# Mutating a minibinder against phosphoenolpyruvate–glycerone phosphotransferase

Target, phosphoenolpyruvate–glycerone phosphotransferase from the Terrabacteria group: MIGLAIISHSEKLAEGAAELTREMAQDVPVSFAGGTVDGRLGSSLEKIICAIESVYSDDGVIILFDLGSSVMTAEVAIENMEEYKRSKIHIVDAPLVEGAIVAAIEISSGKSIQEVLDTLKAYKLNKY

Starting minibinder, 65 residues: MTREERIAELKDSIRRTYTAIAIAKQMYANTDWHEIKDVLERLLRLYPEDLARYRRELAEARAAQ

The site on the target was mostly helical. It combined nonpolar residues (Met24, Ile101, Val102, Ile105, Ala122, Tyr123) with acidic ones (Glu98, Glu106, Glu115), while Ser108 and Ser109 led into a loop at Gly110 and Lys111. The binder met it with two helices.

All structures and outcomes here were computed, and none was checked by experiment. Each mutant was made from and compared with the parent sequence, meaning the best binder up to that point.

## 1. R16S

Arg16, on binder helix 1, lay against target Gly110 and Lys111 and formed a salt bridge with Glu115. Predicted binding was stronger with serine, and R16S was carried forward. Ser16 kept the Lys111 contact, and binder Thr17 gained a hydrogen bond to that lysine. A small residue may have let the helix settle against the loop, outweighing the lost salt bridge.

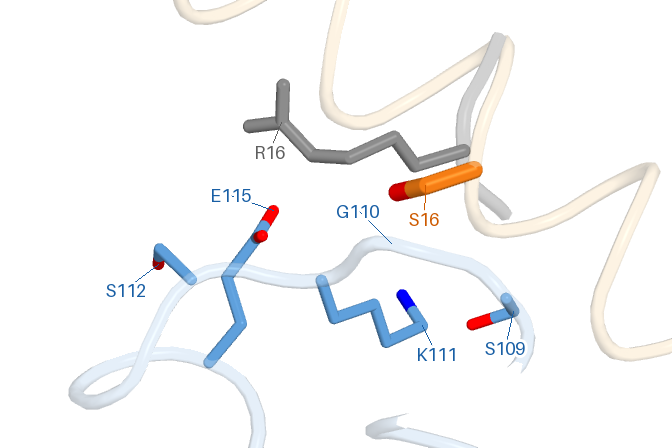
R16S beside target Gly110, Lys111 and Glu115, with the old side chain gray, the new one orange and target residues blue. Here and below, any dashes link polar atoms that lie close in one sampled model; the text goes by what most predictions agree on, which may be fewer bonds.

## 2. A20S

Ala20, on helix 1, grazed target Ile105, Glu106, Ser109 and Lys111. Serine caused a large predicted loss, and the binder could not be placed reliably. The added hydroxyl probably lacked room or a partner in this enclosed spot.

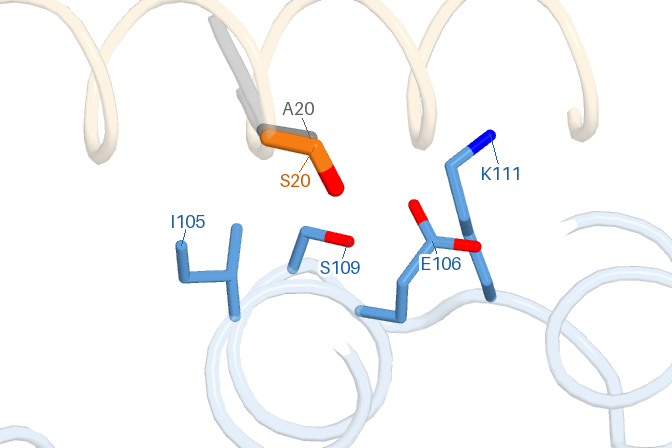
A20S laid onto the parent pose, among target Ile105, Glu106, Ser109 and Lys111.

## 3. T19I+L43V

Thr19 on helix 1 rested on target Ser109, and Leu43 on helix 2 on target Val102. Predicted binding was much weaker, and the pose changed. Ile19 only brushed target Glu23, while Val43 met target Ile105. Either mutation could have upset the original fit.

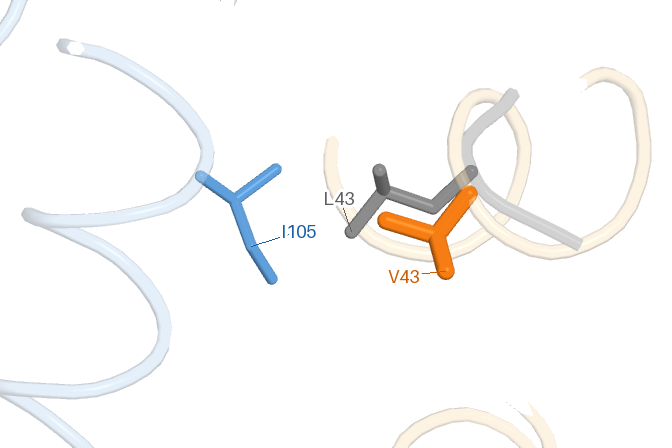
L43V near target Ile105, with the old binder laid onto the new pose.

## 4. R42Q

Arg42, on helix 2, leaned on target Tyr123. With glutamine, the predicted loss was large and no dependable pose emerged. Arginine's long chain and flat guanidinium group can cover an aromatic ring, and the smaller amide likely offered too little surface.

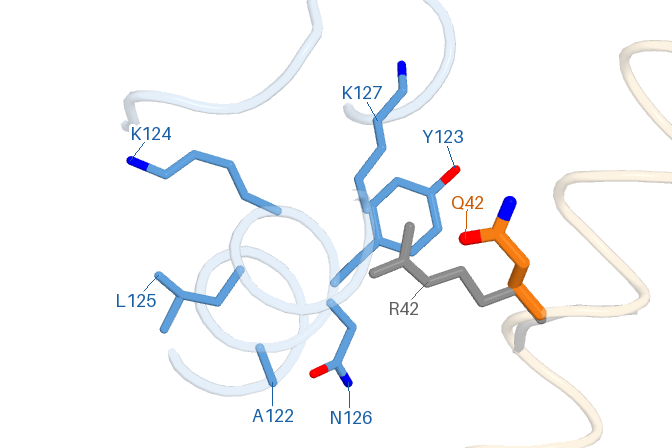
R42Q laid onto the parent pose, near target Ala122, Tyr123 and Asn126.

## 5. I23Y+R42Q

Ile23, on helix 1, contacted target Ile105, Ser108 and Ser109, while binder Arg42 covered target Tyr123. This pair made predicted binding far weaker and left the pose uncertain. R42Q had already done that alone, so the result said little about tyrosine at 23.

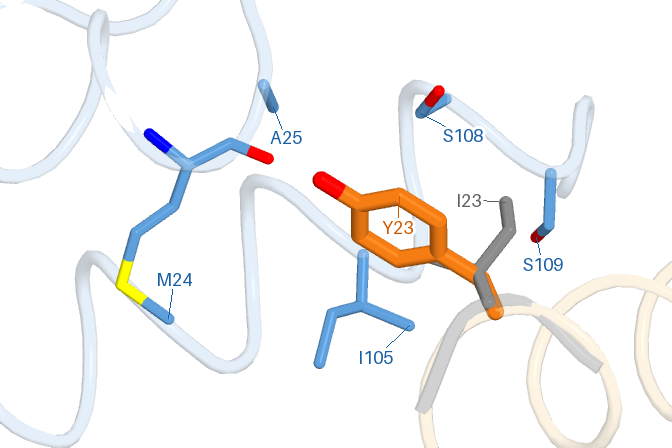
I23Y laid onto the parent pose, near target Met24, Ile105, Ser108 and Ser109.

## 6. Y47K

Tyr47, on helix 2, lay against target Glu106 and hydrogen-bonded to it. Predicted binding was weaker with lysine. Instead of pairing with the glutamate, Lys47 just reached target Met24 in a different pose. Opposite charge was apparently no substitute for a rigid ring holding a hydroxyl in place.

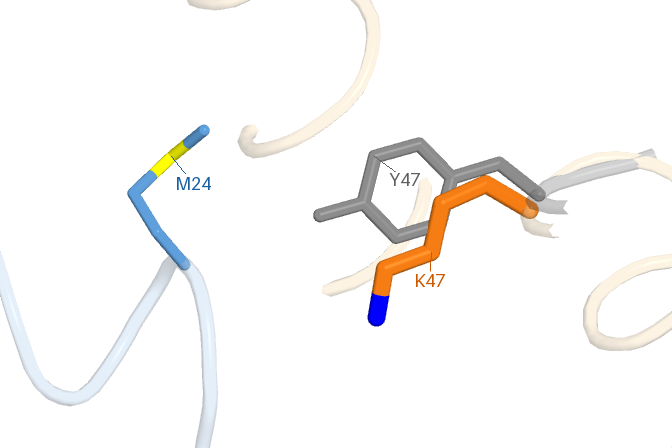
Y47K near target Met24, with the old binder laid onto the new pose.

## 7. S13T+M27E

On helix 1, Ser13 hydrogen-bonded to target Glu115, and Met27 sat against target Met24 and Ile105. A large predicted loss followed, with no trustworthy placement. A carboxylate beside nonpolar residues is a plausible cause, though threonine's branching may also have suited the helix poorly.

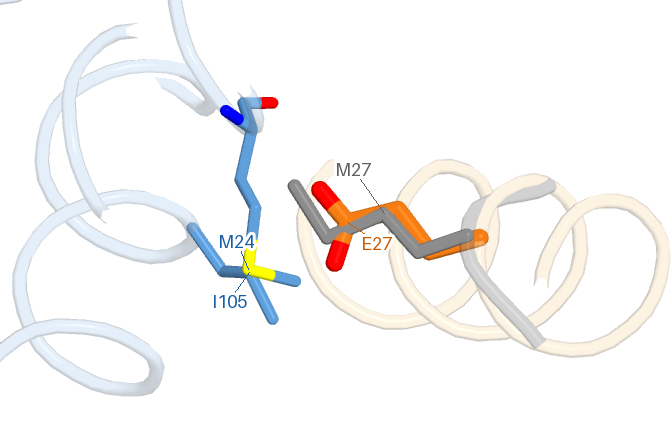
M27E laid onto the parent pose, beside target Met24 and Ile105.

## 8. T19L

Binder Thr19, in contact with target Ser109, was now changed alone. Leucine left predicted binding much weaker and the pose unresolved. Together with mutant 3, this suggested that larger nonpolar side chains fit poorly against this polar helix end.

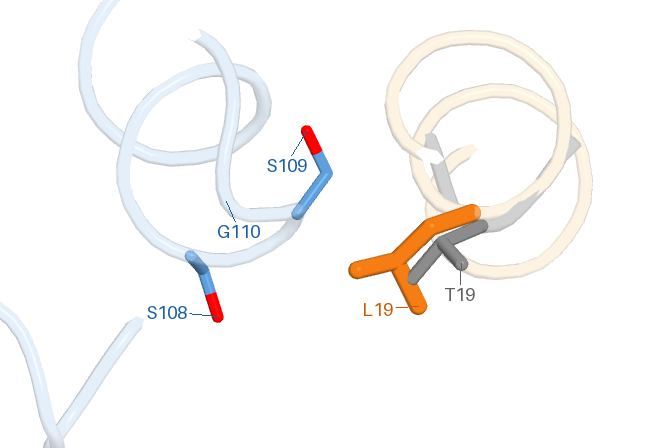
T19L laid onto the parent pose, near target Ser108, Ser109 and Gly110.

## 9. I23G

This mutation removed the binder side chain spanning target Ile105, Ser108 and Ser109. The predicted loss was large, and no convincing complex emerged. Glycine offers little packing surface and tends to loosen helices, and both effects may have mattered.

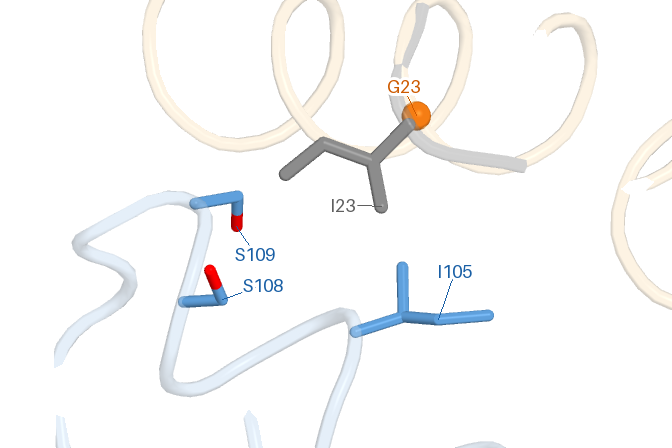
I23G laid onto the parent pose, facing target Ile105, Ser108 and Ser109.

## 10. M27A+R42F

Binder Met27 touched target Met24 and Ile105, and binder Arg42 touched target Tyr123. The pair gave a predicted gain, and both mutations entered the parent sequence. Phe42 spread across target Ala122, Tyr123 and Asn126, binder Val39 gained contact with Tyr123, and Ala27 only skimmed Met24. Broader aromatic packing is the likelier explanation, but neither mutation was tried alone.

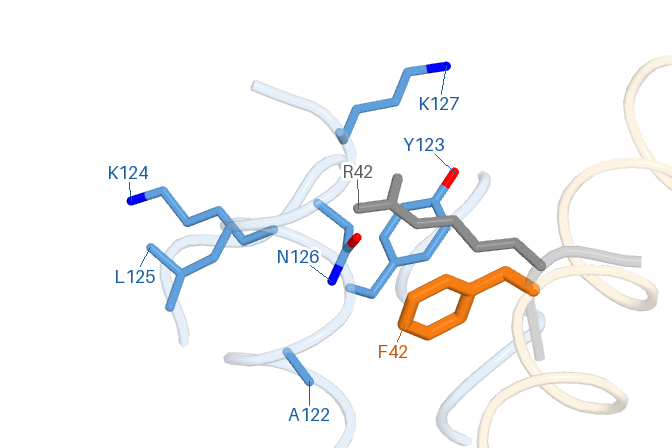
R42F beside target Ala122, Tyr123 and Asn126.

## 11. S16Q+T17Q

Binder Ser16 rested on target Lys111, and its neighbor Thr17 hydrogen-bonded to the same lysine. With two glutamines, predicted binding was far weaker. Gln16 contacted target Gly110 and Lys111 and bonded to the Gly110 backbone, but Gln17 hardly reached Lys111, and binder Ser13 lost its hydrogen bond to target Glu115. The longer side chains may have disrupted a close polar fit.

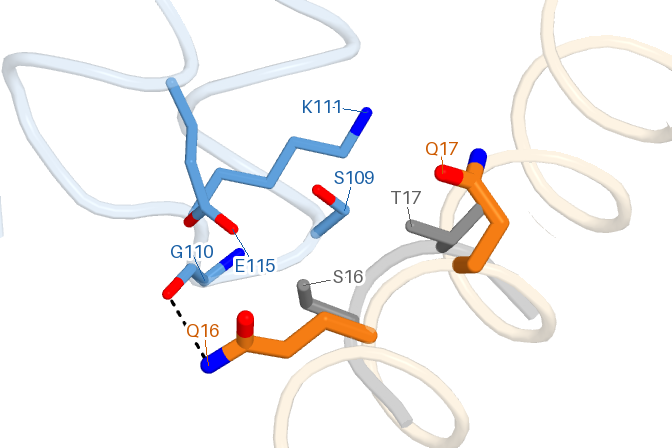
S16Q+T17Q near target Gly110, Lys111 and Glu115.

## 12. Y47Q

Glutamine replaced binder Tyr47, the packing and hydrogen-bond partner of target Glu106. The result was a large predicted loss without a reliable pose. Glutamine can also donate hydrogen bonds, so tyrosine's reach and ring surface probably mattered too.

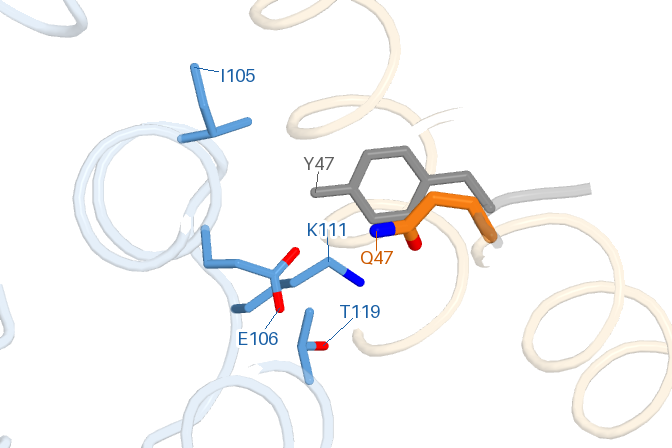
Y47Q laid onto the parent pose, near target Glu106, Lys111 and Thr119.

## 13. S16W+F42L

Binder Ser16 touched target Lys111, while binder Phe42 covered target Ala122, Tyr123 and Asn126. Predicted binding weakened sharply. Trp16 lay along target Ser109 through Lys111 and bonded to the Gly110 backbone, and Leu42 met target Tyr123, Asn126 and Lys127. Binder Tyr54, however, lost its hydrogen bond to target Glu115. Bulk at 16, the missing ring at 42, or both could have been responsible.

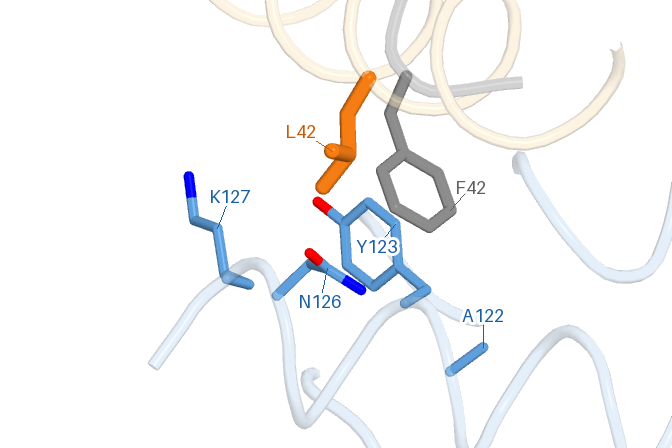
F42L beside target Ala122, Tyr123, Asn126 and Lys127.

## 14. S16E

Glutamate went in where binder Ser16 met target Lys111. Predicted binding was much weaker, and the placement was uncertain. Any attraction to the lysine may have been outweighed by the extra size and by repulsion from target Glu115.

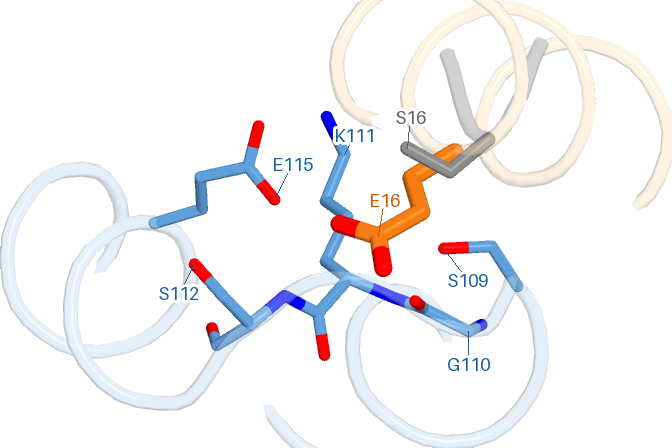
S16E laid onto the parent pose, near target Gly110, Lys111 and Glu115.

## 15. I23K

Binder Ile23, lying over target Ile105, Ser108 and Ser109, became lysine. This brought a predicted gain and was kept. Lys23 gave up Ile105 but stayed against both serines, and the backbone of binder Ala20 gained a hydrogen bond to Ser109. An unbranched, flexible chain may have preserved packing while letting the helix sit closer.

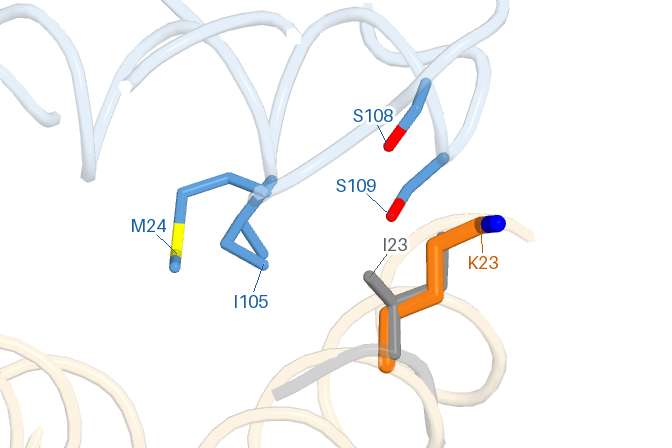
I23K near target Met24, Ile105, Ser108 and Ser109.

## 16. Y54K

Tyr54, on helix 2, hydrogen-bonded to target Glu115. Predicted binding was essentially unchanged with lysine, so the parent sequence kept tyrosine. Lys54 formed a salt bridge with Glu115 but also approached target Lys111, and the attraction and repulsion plausibly cancelled.

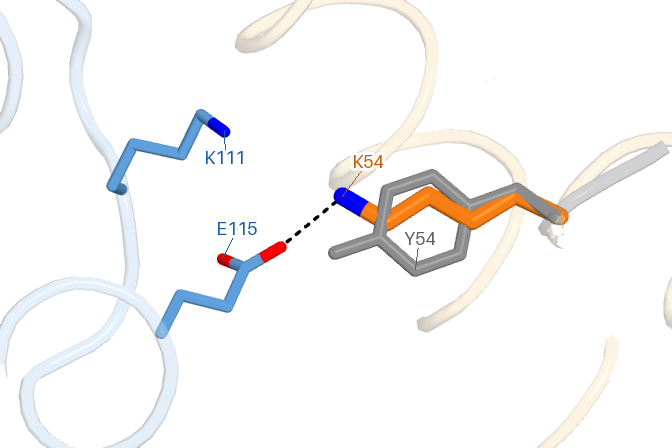
Y54K beside target Lys111 and Glu115.

## 17. D50E

Asp50, on helix 2, had no consistent contact with the target. Glutamate left predicted binding about level and was not carried forward. The longer side chain made a salt bridge with target Lys111, which perhaps only repaid the cost of ordering and partly desolvating two flexible, charged residues.

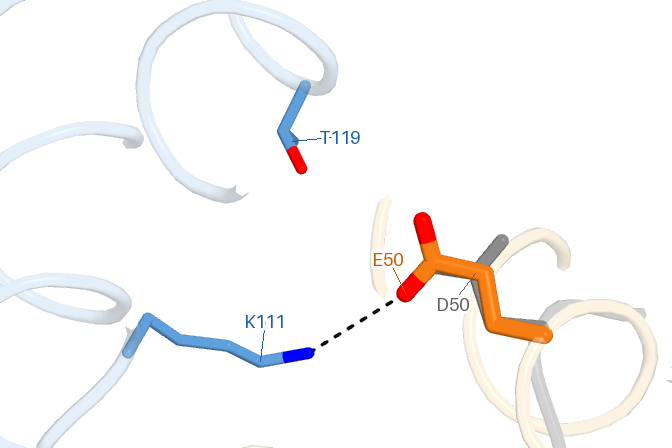
D50E near target Lys111 and Thr119.

## 18. S16Y+Y47L

Binder Ser16 contacted target Lys111, and binder Tyr47 held target Glu106. Changing both produced a large predicted loss. Tyr16 covered target Ser109 through Lys111, while Leu47 only grazed Glu106 and Lys111. Binder Lys23 gained a hydrogen bond to target Ser108, but binder Ala20 lost its bond to Ser109, binder Leu40 left target Ile105, and binder Asp50 came near the like-charged Glu106. Either mutation could have unsettled these contacts.

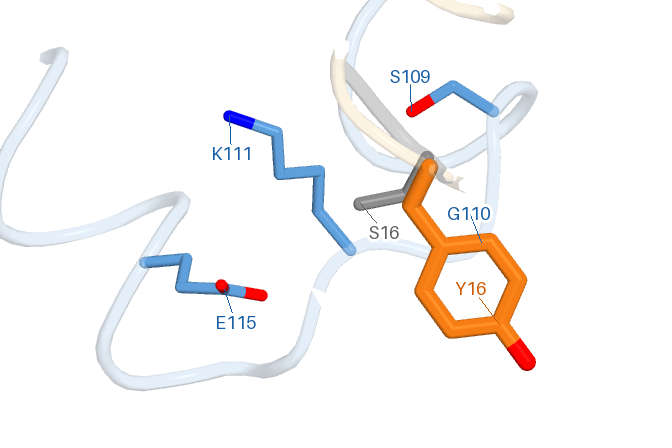
S16Y near target Ser109, Gly110, Lys111 and Glu115.

## The best design and what the target wants

Mutant 15, carrying R16S+I23K+M27A+R42F, ranked highest, with a confidently modelled interface and far stronger predicted binding than the start.

Final sequence: MTREERIAELKDSIRSTYTAIAKAKQAYANTDWHEIKDVLEFLLRLYPEDLARYRRELAEARAAQ

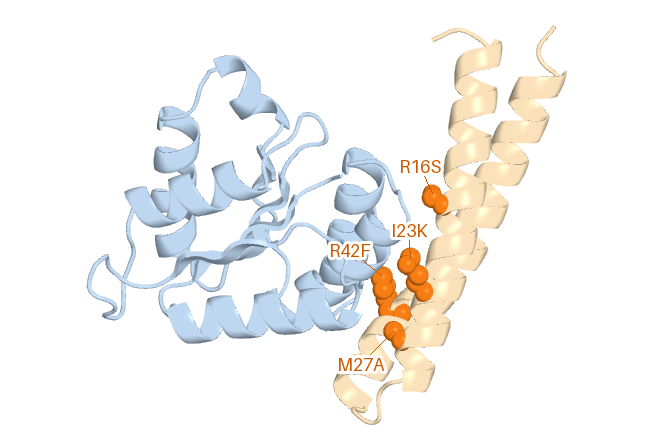
The final complex, with the target pale blue, the binder pale orange and the side chains that differ from the start as orange spheres.

On binder helix 1, the predictions favored small residues facing the target's loop and its flanks: Ser13 and Thr17 for hydrogen bonds to target Glu115 and Lys111, serine at 16, and Thr19 and Ala20 against target Ser109. Position 23 appeared to need a side chain able to lie along the target's two serines, with lysine the best tried. Alanine sufficed at 27, at least alongside Phe42.

On helix 2, the favored design set nonpolar Ile36, Val39, Leu40, Leu43 and Leu46 against target Ile101, Val102, Ile105 and Thr119, though these binder positions went largely untested. The predictions preferred a broad, flat side chain at 42 over target Tyr123, and tyrosine at 47 for target Glu106. Positions 50 and 54 tolerated new salt bridges without benefiting from them.

The predictions argued against bulky or acidic residues at 16, larger nonpolar ones at 19, serine at 20, glycine at 23, glutamine at 42, replacing Tyr47 and, less certainly, an acid at 27.